Mutations in a nanobody directed at a Ruminococcus acetyltransferase

The target was the [ribosomal protein bS18]-alanine N-acetyltransferase of Ruminococcus.

Target sequence: MLTIVKMNEENVEQAAQVAAQCLREAWSVETCRKQLTNPNDTTLVAFESDKAVGFLSCWCIAGEAEINNVCVLPDHRRKGIAKAMFDKLAELLPDAQSWVLEVRESNTAAIALYESLGFSPAGVRRNFYEDPTENAVIMVK

Starting nanobody, numbered sequentially along the chain: QLQLVESGGGLVQAGGSMRLSCAASRNIFSFLVGWHRQAPGKQRELVAKILLSATDYADSVKGRFTISRDNTKNTVYLQMNSLKVEDTAVYYCAARDGKQGKEYWGQGTQVTVSS

Predicted complex (target, then binder):
């Protein structure tokens, strides 16, 4: 059974653990805990039963939303979990007027996912990423 | 790593204007960037922040200060108008990388408003 919930004191360690498993330079537990008191933060955790399997972090200021991180554990991909997290996010942020994210230019799977969610390429930022150096595609919705 | 260097501070008379610059050593397009200040004997406080094109301000500076950015120069600005003696502080630029959760600080620039 899939449930999408906001990160909170009870699930923050599980959220950080999911992020660490699927993101190269994930938020630490300490960073996740700091976001619990950040009024601009909306971070979601996806659960299948009692297991955390997805993480989505978003900052929103004055109706502009920035997607910081999105991940789903490899064994749980292609089950619509990422889409479910984005749907829940839109529900929680009804006043968001625009959405922005950046993604490695080589990450064609993520780009395809974001396009299926209504994002479109809006620009390229040269040498935005490090380790290795790579351009970012800026995507907007 | 990211380096931030503030500039543009100095002495200004009350009622005057000043623009601070925060030059970043690399692209900070999607970072949450803020100007903070610390007056003598007081805690550091957030003054203004910008994420993409959205801005937010402390109540004490609304209508007087404007944060802006030039992504072609990797620079964030703080335009300060109608300056008051209580605006005297060291002003710091801070940038937070949302992907890694890392926070970077400049070394600060002094702003002194004389009556």

All structures and effects on binding described here were computed, not measured.

1. Following F31Y in the binder's CDR1, the complex showed essentially unchanged predicted binding. Neither phenylalanine nor tyrosine kept a steady contact with the target, so the added hydroxyl apparently had nothing to offer the interface. The starting design remained the parent, the best design so far and the basis for the next.

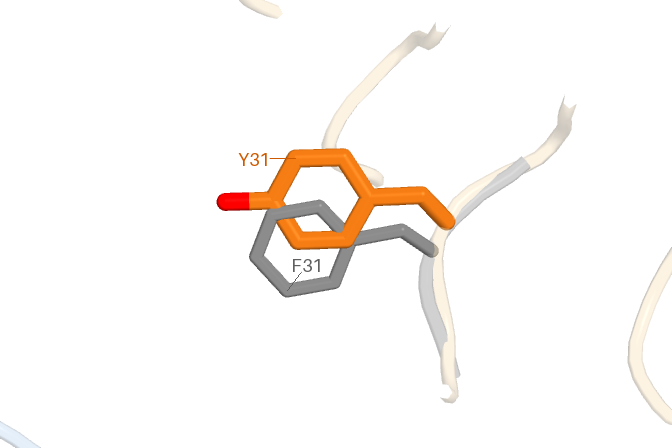
The F31Y site, with the old side chain gray and the new one orange; target residues, blue elsewhere, are too distant to be drawn. In every panel, a dashed line is a polar contact in that particular model; the text goes by what most predictions agree on, which may be fewer bonds.

2. With G98H in CDR3, the predicted association deteriorated sharply. The glycine backbone had formed a hydrogen bond with target W27, whereas the histidine variant could not be placed with confidence. The loop may have had no room for a side chain here, or may have needed a backbone conformation that glycine adopts most easily. The parent was kept.

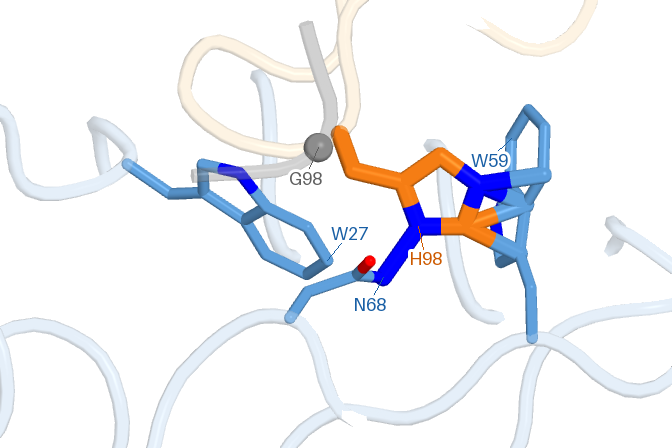
The G98H site with target W27, W59 and N68.

3. Under the paired CDR1 mutations N27Y and F29W, computed binding was little affected. Binder N27 had rested against target R125 and F128; tyrosine lay against R125 and hydrogen-bonded to it. At binder position 29, tryptophan retained the contact with target I138 but exchanged R125 for V100. The backbone of binder G98 also gained a hydrogen bond to target N69. The larger rings thus rearranged the contacts without a net benefit, and neither was carried forward.

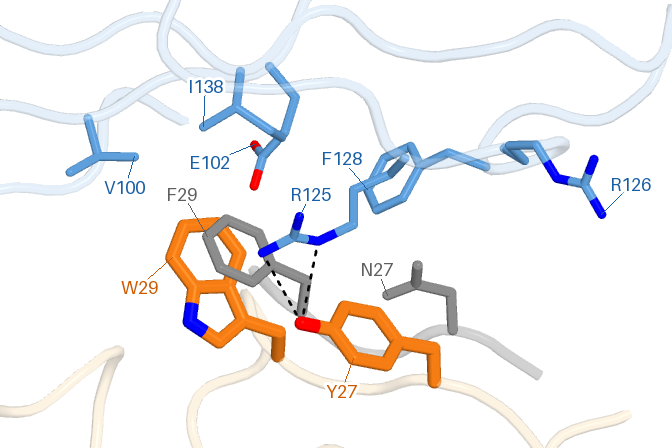
N27Y and F29W with target V100, E102, R125, R126, F128 and I138.

4. The design carrying T55M in CDR2 and Q100R in CDR3 was predicted to associate more readily than the parent. Binder Q100 had lain against target E25 and hydrogen-bonded to it. Arginine preserved the packing, formed a salt bridge with the carboxylate and reached the backbone of target F128 with a hydrogen bond. Binder position 55 stayed peripheral: threonine had grazed target I61 and A62, and methionine grazed only A62. Binder N27 lost its contact with target F128. The new charge pair was the likelier source of the gain, although the mutations were not tested separately. Both passed into the new parent.

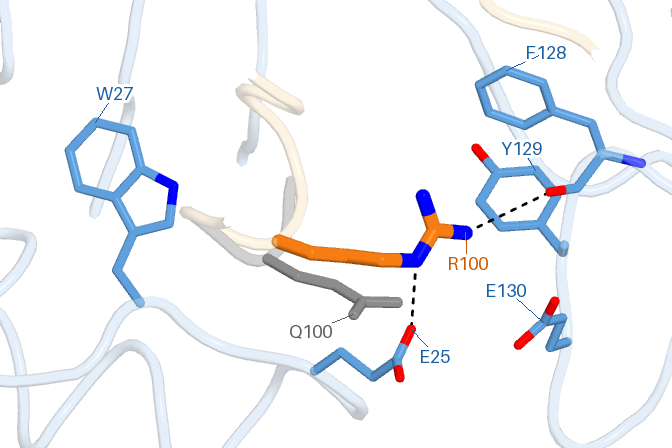
The Q100R site with target E25, W27, F128, Y129 and E130.

5. When D97I and G98L were introduced into CDR3, the parent was predicted to be by far the better binder. Binder D97 had only brushed target W59, while G98 had supplied the backbone hydrogen bond to target W27. The double mutant yielded no reliable binding geometry. Its resemblance to G98H suggested that losing the glycine was again costly, though a contribution from D97I could not be excluded. Both mutations were dropped.

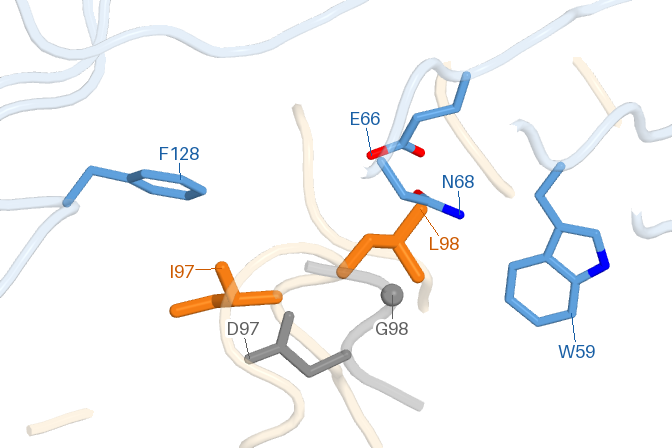
D97I and G98L with target W59, E66, N68 and F128.

6. Following S53Y in CDR2, the modelled complex showed about the same binding. Serine had hydrogen-bonded to target E64 through both backbone and side chain; tyrosine kept only the backbone bond. Elsewhere, binder L52 gained contact with target E66, and binder F29 lost contact with target I138. The serine hydroxyl appeared dispensable, or its loss was offset, and the parent stood.

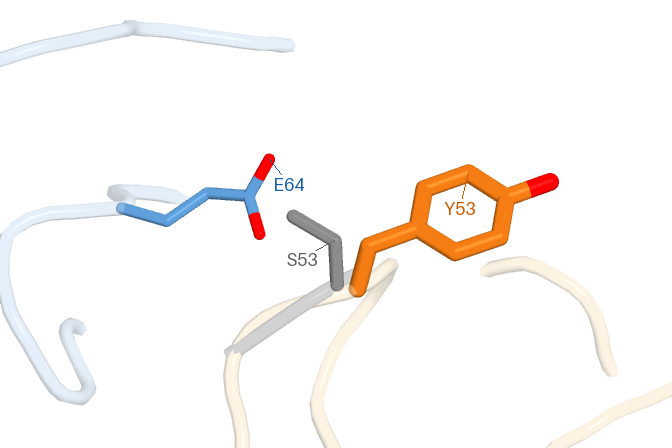
The S53Y site with target E64.

7. With L51V in CDR2, the predicted association seemed to hold. Leucine had spanned target W59, I61 and E66, and the shorter valine still met the hydrophobic W59 and I61. Binder S30 and L32 gained contacts with target F128 and I61, respectively, and binder R96 formed a salt bridge with target D41. Against this, binder F29 left target I138, the backbone of binder S53 lost its bond to target E64, and binder K99 lost its bond to the backbone of target E102. These shifts may have cancelled, and leucine was retained.

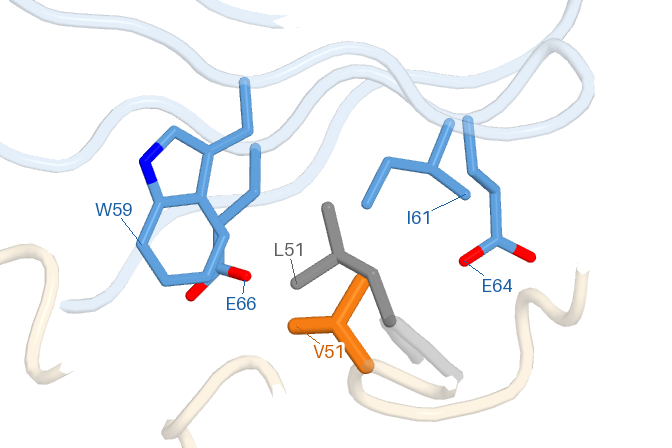
The L51V site with target W59, I61, E64 and E66.

8. In the case of R26N in CDR1, computed binding was largely unaffected. Although binder R26 had formed a salt bridge with target E130 in the starting design, it only skimmed that residue in the parent, so there was probably little to lose. Asparagine found no lasting partner, while binder L32 gained contact with target I61. The mutation was not kept.

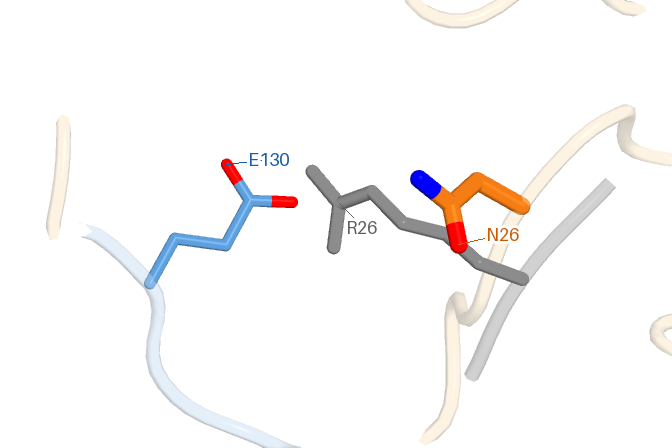
The R26N site with target E130.

9. The R96F variant, altered in CDR3, was expected to associate more readily than the parent. Both side chains lay against target W59, so a change of partners did not explain the gain. Plausibly, a neutral aromatic ring suited the tryptophan surface better than a flexible, charged side chain that is costly to remove from water. This design became the parent.

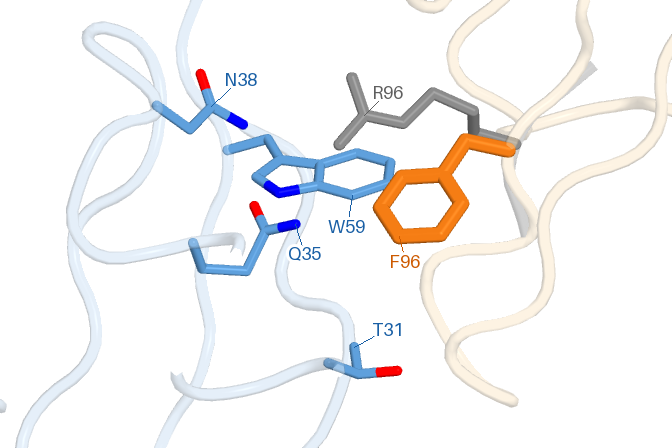
The R96F site with target T31, Q35, N38 and W59.

10. When N27D in CDR1 was combined with G101Q in CDR3, the design roughly matched the parent in predicted binding. Aspartate replaced the hydrogen bond to target R125 with a salt bridge and nestled against R125 and F128. Glutamine gave up the glycine's backbone bond to target T31, but contacted target W27, T31 and Q35 and hydrogen-bonded to Q35. Binder F29 and L32 also gained packing. However, binder K49 lost its hydrogen bond to target N40, and binder A54 and F96 parted from target I61 and W59, respectively. Gains in one region were apparently paid for in another, and the parent was unchanged.

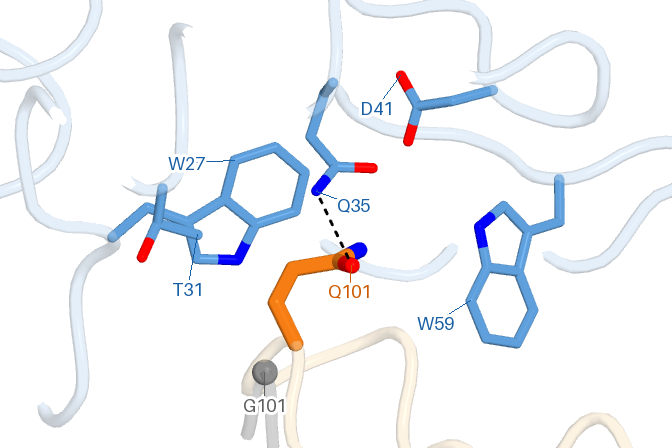
The G101Q site with target W27, T31, Q35, D41 and W59.

11. Following L32M in CDR1, the complex showed improved predicted binding. Leucine had contacted target W59, whereas methionine reached both W59 and I61. Its longer, unbranched side chain probably conformed better to this hydrophobic patch on a target strand. M32 was carried forward in the new parent.

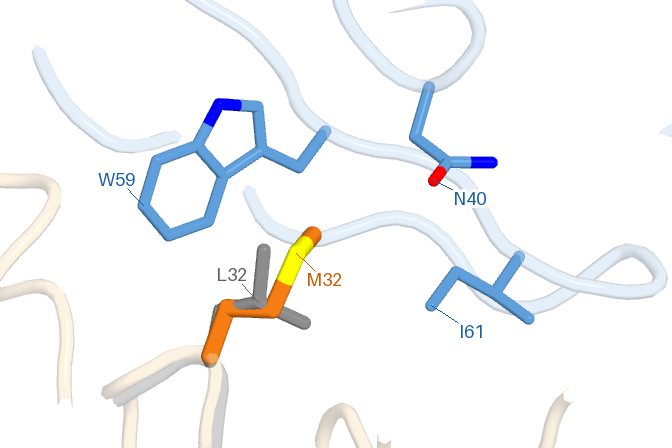
The L32M site with target N40, W59 and I61.

12. With F31L in CDR1, the modelled association deteriorated greatly. Direct contacts hardly accounted for this, since phenylalanine had made only glancing contact with target W59 and leucine made none that persisted. In CDR3, however, binder K99 lost a salt bridge with target E102. Because tyrosine had earlier been tolerated, an aromatic ring at binder position 31 may have supported the conformation of the binding loops. The parent was retained.

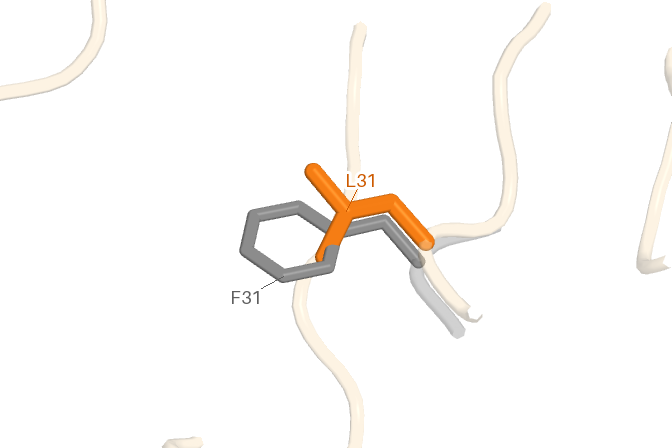
The F31L site, with no target residue near enough to be drawn.

13. As for M32I in CDR1, computed binding suffered. Isoleucine touched target W59 and I61 just as methionine had, so the contacts alone gave no explanation. Both leucine and isoleucine had now fared worse than methionine, suggesting that a flexible, unbranched shape mattered beyond hydrophobicity. Methionine stayed.

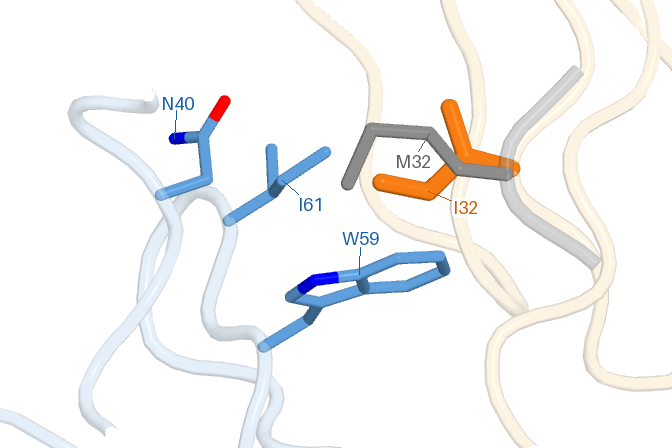
The M32I site with target N40, W59 and I61.

14. The L51N variant, altered in CDR2, was predicted to associate less readily than the parent. Asparagine hydrogen-bonded to target E66 but surrendered leucine's packing against target W59, I61 and E66. Binder L52 gained contacts with target E64 and E66, while binder K99 lost both its packing and its salt bridge with target E102. Since valine had been tolerated, the position seemed to need nonpolar coverage of target W59 and I61, which a hydrogen bond did not replace. The mutation was discarded.

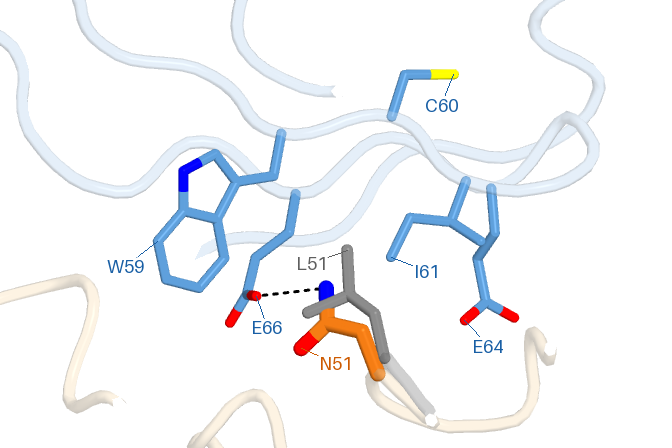
The L51N site with target W59, C60, I61, E64 and E66.

15. When S30G was made in CDR1, the design was about equal to the parent in predicted binding. Serine had rested against target E66, while glycine lay at the fringe of target W59, E66, N68 and E102. New contacts may have compensated: binder F29 met target E102, binder L51 met target C60, and the backbone of binder G98 hydrogen-bonded to target N69. The parent was kept.

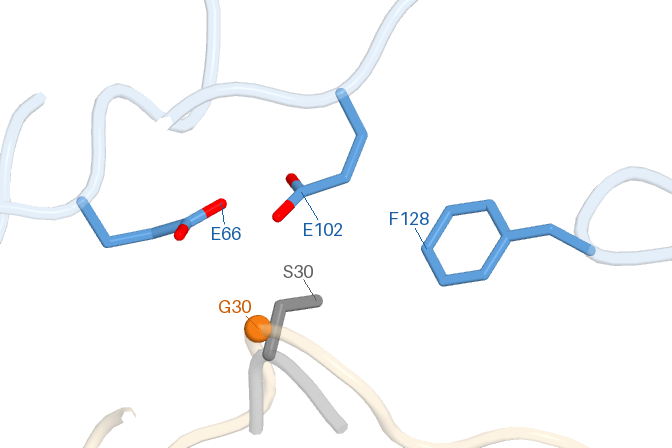
The S30G site with target E66, E102 and F128.

The best design overall was design 11, which carried L32M, T55M, R96F and Q100R. Its predicted binding was far better than that of the starting nanobody, and its interface was modelled with confidence.

Final sequence: QLQLVESGGGLVQAGGSMRLSCAASRNIFSFMVGWHRQAPGKQRELVAKILLSAMDYADSVKGRFTISRDNTKNTVYLQMNSLKVEDTAVYYCAAFDGKRGKEYWGQGTQVTVSS

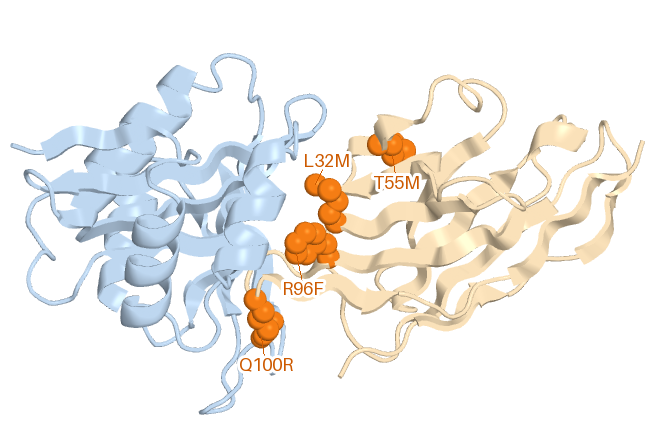
The whole final complex, with the target pale blue, the binder pale orange and the side chains that differ from the start as orange spheres.

Taken together, the predictions favored a binder that covered target W59 and I61 with nonpolar side chains: methionine at binder position 32, leucine or valine at 51, and phenylalanine at 96 against W59. Around this patch they favored charge complementarity, with binder R100 opposite target E25 (a mutation tested only alongside T55M) and binder K99 opposite target E102, a salt bridge lost in two of the poorer designs. The final interface also paired binder E103 with target K34, packed binder F29 against target V100, R125 and I138, and included hydrogen bonds from binder K49 and S53 to target N40 and E64, respectively.

The predictions also favored keeping glycine at binder position 98 and an aromatic ring at 31, even though that ring scarcely met the target. They disfavored bulk at 98, leucine at 31, isoleucine at 32 and the polar asparagine at 51. The mutations tried at binder positions 26, 27, 29, 30, 53 and 101 were tolerated, but brought no predicted advantage even where they added contacts.